The target is holo-[acyl-carrier-protein] synthase from Clostridia.

Target sequence: MILGIGMDLCQIDRMEKALARPRFLERIYTPEEQARILSAANEKRRHEIAAGLFACKEAVSKALGTGMSGFGFSDISVLPDSLGKPVCTLSGKALEHFRAIGGESIFVTITHESGMAAATAVIEGGTRP

Starting minibinder sequence: SFDLLGYLNAQEQALLKKYRDQDYDGDSADEKFEKARKEFRKFEKRMEALAAALKEEQRRAAQ

The two are predicted to dock like this:
């Protein structure tokens, strides 16, 4: 059963200014996501990764039905699997809400194109009584 | 489901690729983004309505 869908769009060039702010990276991204962003081969890749993750976290928050209300961006973790596919993991209050709506699975995609990052999240689960 | 995610991803890619092909008018990156964002919001609203309709259909089928 589909419990929610969320989508978001982020301008990649926005990340240049955002990442120049010292606390933006630490506030938005988990330590593992930070390491991935900082280890990118060049600035363009850093901005693309950061923008994709930002859009994905926003998409997930919309799929939960709350937006980023009541939990932080770092409660949503998006890391690639062995094939490079993004996998979303929830923690803290985001996980609590996911369980409260009957969530069982969450799937995400990230696309980079035309200077933009687009993300989609789909939450699936069982029917609640 | 996997099929829904694949459909949404394909629609997103098609939407964004339109702006690759239309950048020849000299639009700034900000102007291009705003045009894309407006179209993306319309698509998002349609998909939210689809999700609501699918949820309701699944709820009725479970009764």

All structures and mutational effects described here are computed rather than measured.

## Leu5→Ile

Binder Leu5, in helix 1, lies against the target strand residues Phe107, Val108, Thr109 and Thr120. The modeled complex suggests that Leu5→Ile does not appreciably change binding relative to the starting design, which remains the parent. Isoleucine meets the same residues, and binder Asn9 gains a hydrogen bond to target Thr109. The site seems to accept either branching pattern.

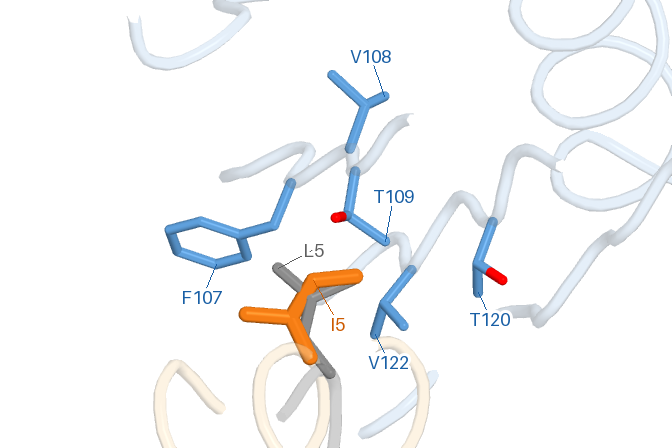
Leu5→Ile, with the old side chain in gray, the new one in orange and target residues, including Phe107, Thr109 and Thr120, in blue. The close-ups each come from a single predicted structure, whose polar contacts are dashed; only those that persist from model to model count as bonds in the text.

## Asp27→Leu

Asp27 sits in a binder loop and makes no persistent contact with the target. Asp27→Leu is predicted to be an affinity-enhancing change, and this mutant becomes the parent. The leucine has no lasting target contact either, so the interface contacts do not explain the gain.

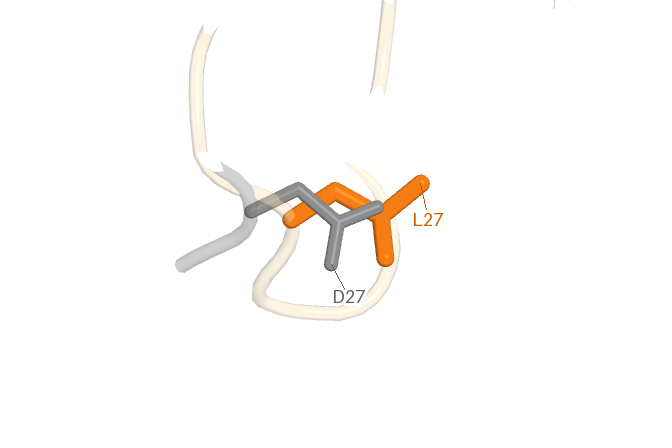
Asp27→Leu, with no target residue near enough to be drawn.

## Phe33→His

Binder Phe33, in helix 2, rests on target Leu9, Cys10, Gln11 and Met116. The Phe33→His mutant suffers a large loss of predicted affinity and is set aside. Histidine hydrogen-bonds to Gln11 but no longer reaches Cys10, while binder Arg20 adds packing against target Glu113. The smaller, more polar ring probably covers this largely nonpolar patch too poorly for a hydrogen bond to compensate.

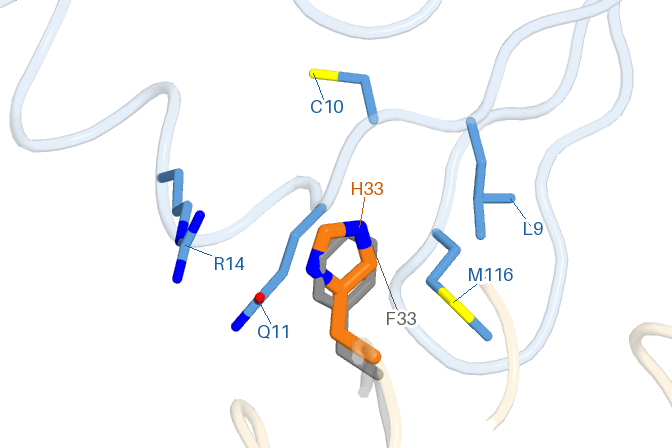
Phe33→His beside target Leu9, Cys10, Gln11, Arg14 and Met116.

## Glu12→Val

Binder Glu12, in helix 1, contacts target Met7 and Ala118 and hydrogen-bonds to Thr120. When Glu12→Val is introduced into the parent, predicted binding improves, and the mutation is carried forward. Valine only grazes Ala118 and Thr120, and binder Leu5 loses its contact with Thr120. Since the contacts thin out, the benefit may come from no longer stripping water from a carboxylate to place it on a mostly nonpolar surface.

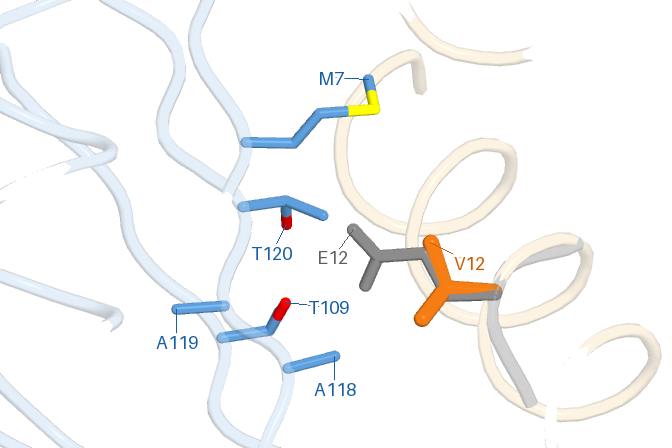
Glu12→Val near target Met7, Ala118 and Thr120.

## Phe43→Leu

Binder Phe43, in helix 2, leans on target Met7. Taken on its own, Phe43→Leu appears to favor binding in the model, and it joins Asp27→Leu and Glu12→Val in the parent. Leucine keeps the Met7 contact. Elsewhere, binder Leu8, Arg20 and Leu54 gain packing against target Ile5, Glu113 and Ile2, respectively, while binder Lys55 loses a hydrogen bond to the backbone of target Leu3. The smaller side chain may let both helices settle more closely onto the target strands.

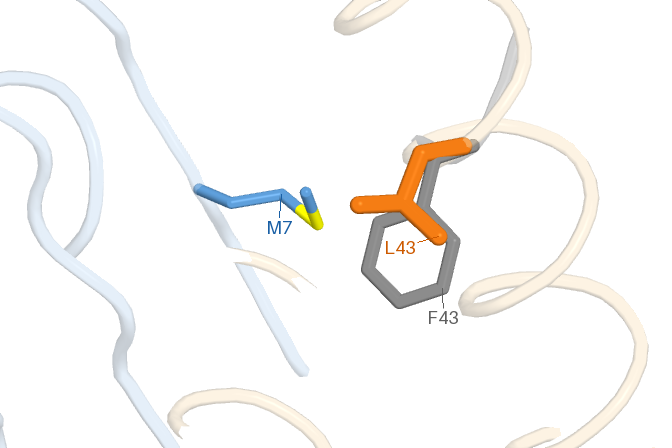
Phe43→Leu next to target Met7.

## Gln13→Ser

Binder Gln13, in helix 1, lies against target Thr111. The modeled complex suggests that Gln13→Ser leaves binding much as it is, and the parent is retained. The shorter serine scarcely reaches Thr111, while binder Val12 gains contact with target Thr120. The glutamine's packing thus seems to contribute little.

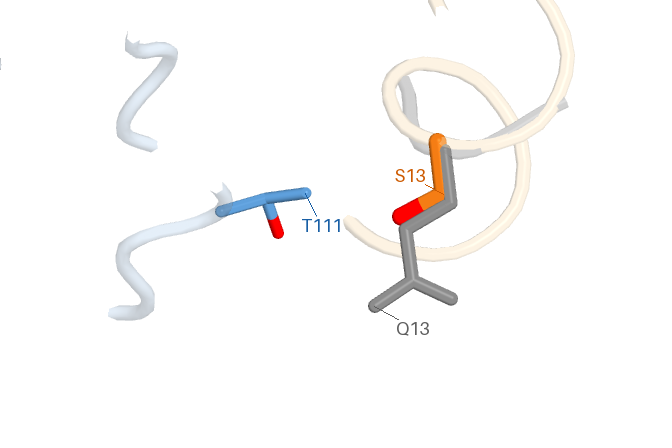
Gln13→Ser next to target Thr111.

## Ala29→Asp

Binder Ala29, in helix 2, hydrogen-bonds through its backbone to target Gln11. Ala29→Asp is computed to be affinity-neutral and is not adopted. The hydrogen bond is no longer seen, and the new carboxylate lies near the similarly charged target Asp13. Both changes would ordinarily be unfavorable, so the contacts do not readily explain the tolerance.

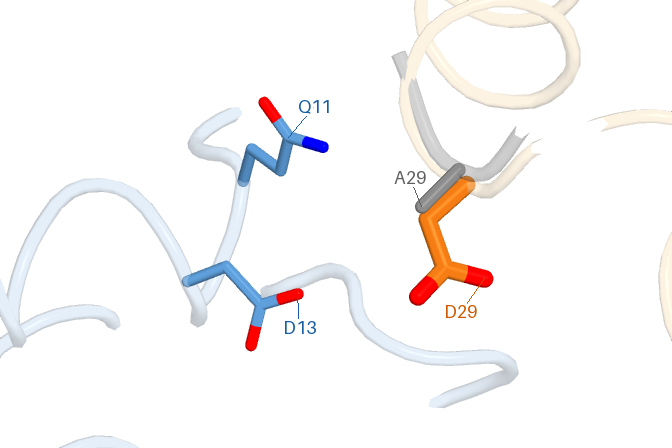
Ala29→Asp near target Gln11 and Asp13.

## Tyr19→His

Binder Tyr19, in helix 1, touches target Met116. The Tyr19→His mutant keeps its predicted affinity, and the parent stands. Histidine still meets Met116, which may be all that this position requires. Nearby, binder Leu16 and Lys17 lose contact with target Leu9 and Glu113, respectively, and binder Arg20 loses its backbone hydrogen bond to target Ser114, without evident net cost.

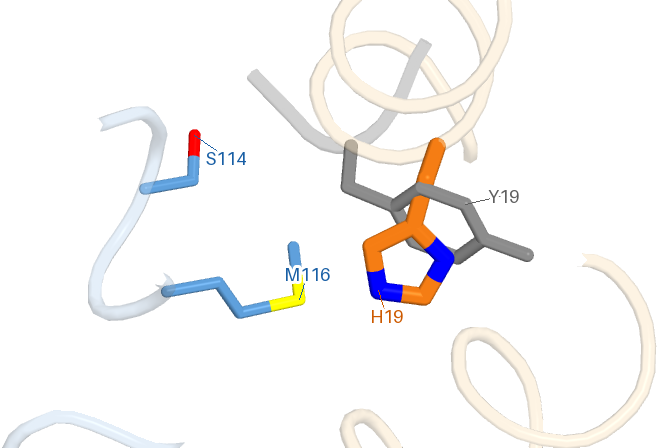
Tyr19→His beside target Ser114 and Met116.

## Asp30→Ser

Binder Asp30, in helix 2, forms a hydrogen bond with target Gln11. When Asp30→Ser is introduced, modeled binding is essentially unchanged, and the parent keeps aspartate. Serine loses the bond and only brushes Gln11. The bond may be worth little because water can satisfy the same polar groups.

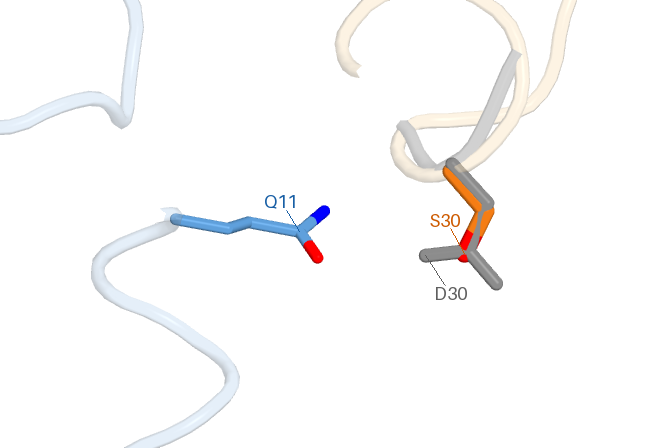
Asp30→Ser next to target Gln11.

## Leu5→Gln

In the current parent, binder Leu5 contacts target Phe107, Val108, Thr109 and Val122. By itself, Leu5→Gln appears binding-neutral in the model and is not carried forward. Glutamine gives up Val108 but keeps the other contacts and hydrogen-bonds to Thr120 and the Phe107 backbone of the target. Binder Val12 and Phe40 also gain contact with target Thr120 and Ala118, respectively. The new bonds plausibly offset the cost of bringing an amide into the interface.

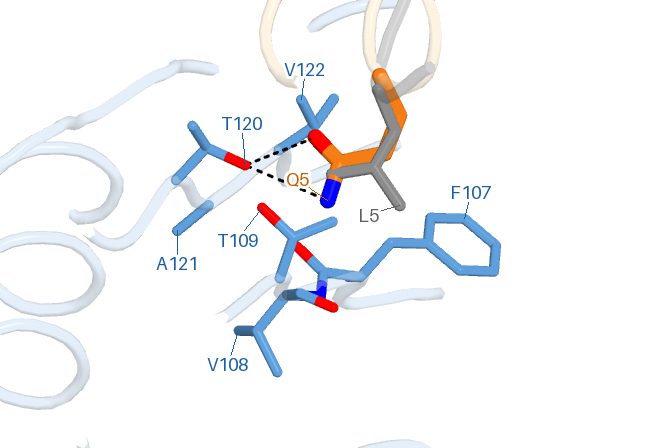
Leu5→Gln among target Phe107, Val108, Thr109, Thr120 and Val122.

## Phe40→Lys

Binder Phe40, in helix 2, spans target Met7, Asp8 and Leu9. The modeled complex suggests that Phe40→Lys neither tightens nor loosens binding, so the parent is unchanged. Lysine lies along Met7 and Leu9 and forms a salt bridge with Asp8, but it also approaches the positive charge of target Lys62. Binder Leu5 and Val12 gain contact with target Ala121 and Ala118, respectively, and binder Gln13 replaces Asn9 in hydrogen bonding to target Thr111. The lysine's methylene groups may partly substitute for the ring, with attraction and repulsion roughly balanced at its tip.

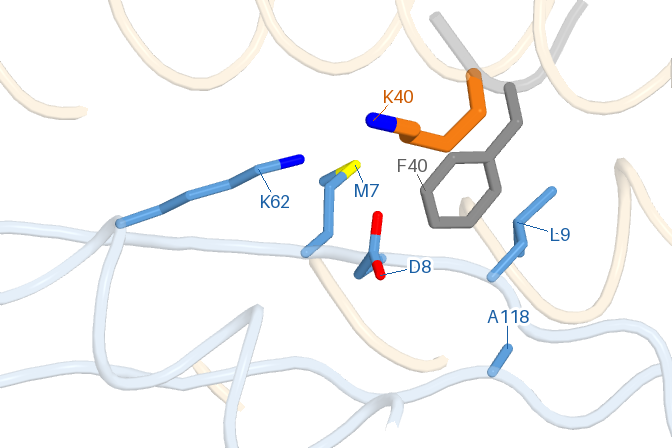
Phe40→Lys near target Met7, Asp8, Leu9 and Lys62.

## Asp30→Leu

This mutation places a hydrophobic side chain where binder Asp30 hydrogen-bonds to target Gln11. Asp30→Leu is predicted to be an affinity-neutral change and is not retained. Leucine makes only a glancing contact with Gln11. Together with the serine mutant, this suggests that neither the charge nor the hydrogen bond is needed here.

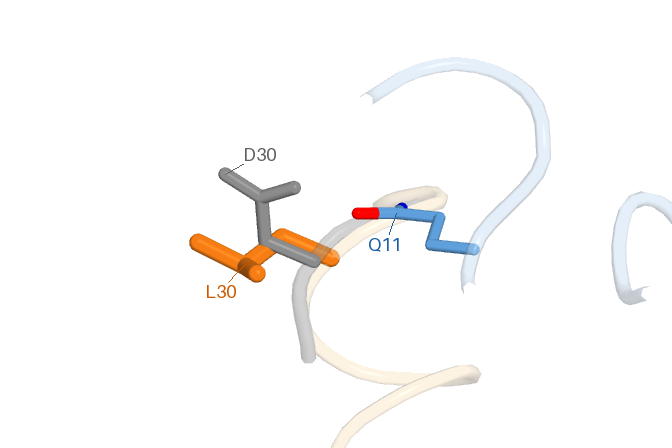
Asp30→Leu next to target Gln11.

## Arg20→Asn

Binder Arg20, in helix 1, lies against target Glu113 and forms a salt bridge with it, and also makes a backbone hydrogen bond to the target loop residue Ser114. The Arg20→Asn mutant is expected to keep its affinity and does not replace the parent. Asparagine hydrogen-bonds to both Glu113 and Ser114, so neutral polar contacts appear able to stand in for the ion pair.

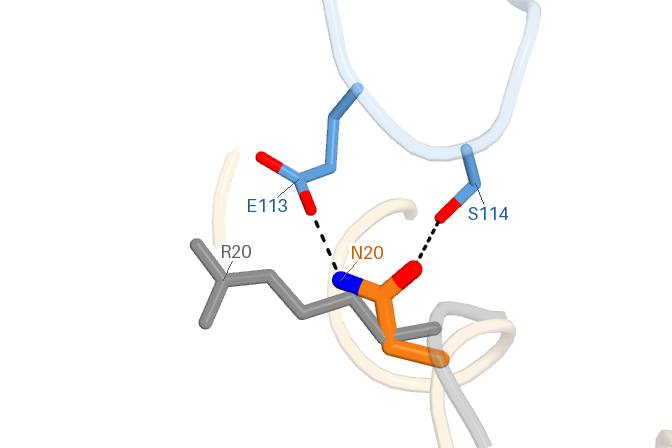
Arg20→Asn beside target Glu113 and Ser114.

## Gln13→Leu

Here leucine replaces binder Gln13, which rests on target Thr111. When Gln13→Leu is introduced, computed binding stays about the same, and glutamine remains in the parent. Like serine, leucine hardly engages Thr111. The similar behavior of polar and nonpolar residues implies a minor role for this side chain.

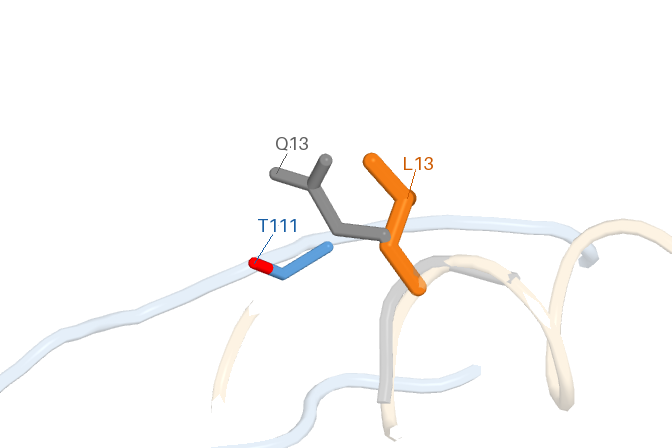
Gln13→Leu next to target Thr111.

## Leu16→Lys

Binder Leu16, in helix 1, nestles among target Leu9, Glu113 and Met116 and makes a backbone hydrogen bond to Ser114. Taken on its own, Leu16→Lys appears to strongly disfavor binding in the model, and the parent is kept. Lysine contacts target Thr111 and Glu113, without a salt bridge, and loses Leu9, Met116 and the Ser114 bond. Binder Asn9 also loses its hydrogen bonds to target Thr109 and Thr111, and binder Gln13 its contact with Thr111. The charged side chain probably turns away from the hydrophobic patch and unsettles the adjoining stretch of helix 1.

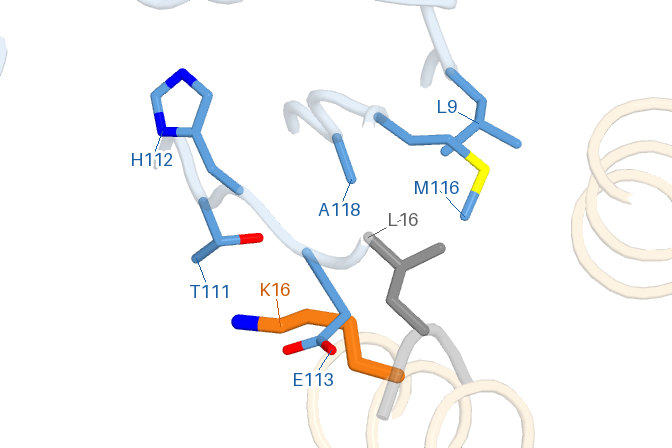
Leu16→Lys among target Leu9, Thr111, Glu113 and Met116.

## Phe33→Tyr

This mutation adds a hydroxyl to binder Phe33, whose ring covers target Leu9, Cys10, Gln11 and Met116. The modeled complex suggests that Phe33→Tyr does not materially alter binding, and phenylalanine is retained. Tyrosine preserves these contacts and adds a hydrogen bond to the Leu9 backbone. Comparison with histidine suggests that coverage by a large aromatic ring matters more than an extra hydrogen bond.

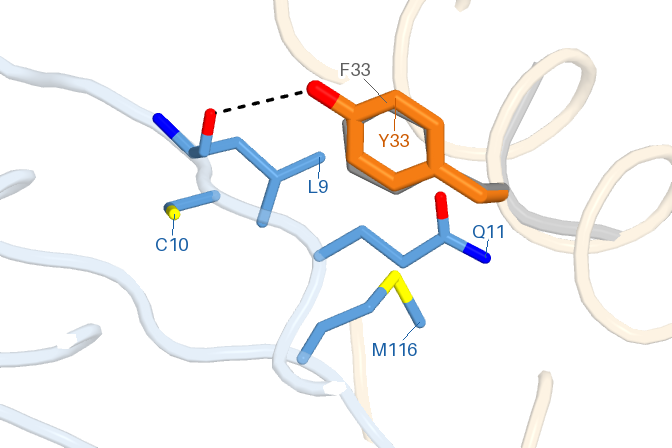
Phe33→Tyr beside target Leu9, Cys10, Gln11 and Met116.

## Final design and target preferences

The best design of the series carries Glu12→Val, Asp27→Leu and Phe43→Leu. It is predicted to bind far better than the starting design, and its interface is modeled with confidence.

Final sequence: SFDLLGYLNAQVQALLKKYRDQDYDGLSADEKFEKARKEFRKLEKRMEALAAALKEEQRRAAQ

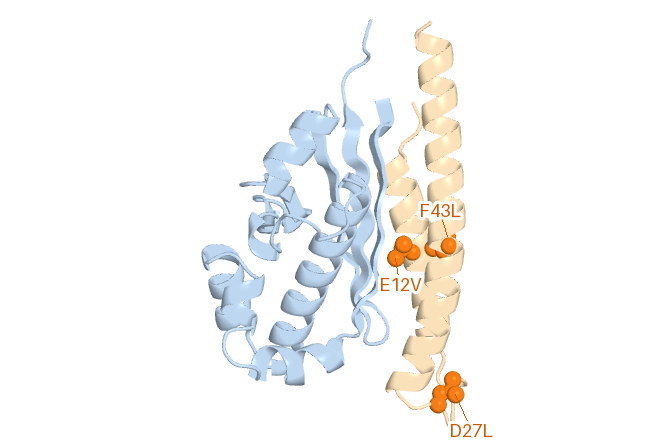
The final complex, with the target in pale blue, the binder in pale orange and the side chains that differ from the start as orange spheres.

The predictions favor a binder whose two helices lay a mainly hydrophobic face across the target's strands. Among the positions tested, binder 16 and 33 appear to carry the interface, both covering target Leu9 and Met116. Position 16 favors a nonpolar side chain such as leucine, and position 33 a large aromatic ring, either phenylalanine or tyrosine. Around target Met7, valine is preferred to glutamate at binder position 12, and leucine to phenylalanine at 43. Leucine is also preferred to aspartate at loop position 27, for reasons the contacts do not reveal.

Binder positions 5, 13, 19, 20, 29, 30 and 40 tolerate the substitutions tried, and new hydrogen bonds or a new salt bridge among them bring no net predicted gain. The models chiefly argue against lysine at 16 and histidine at 33, and by inference against trading nonpolar coverage of the target's Leu9 and Met116 patch for polar contacts.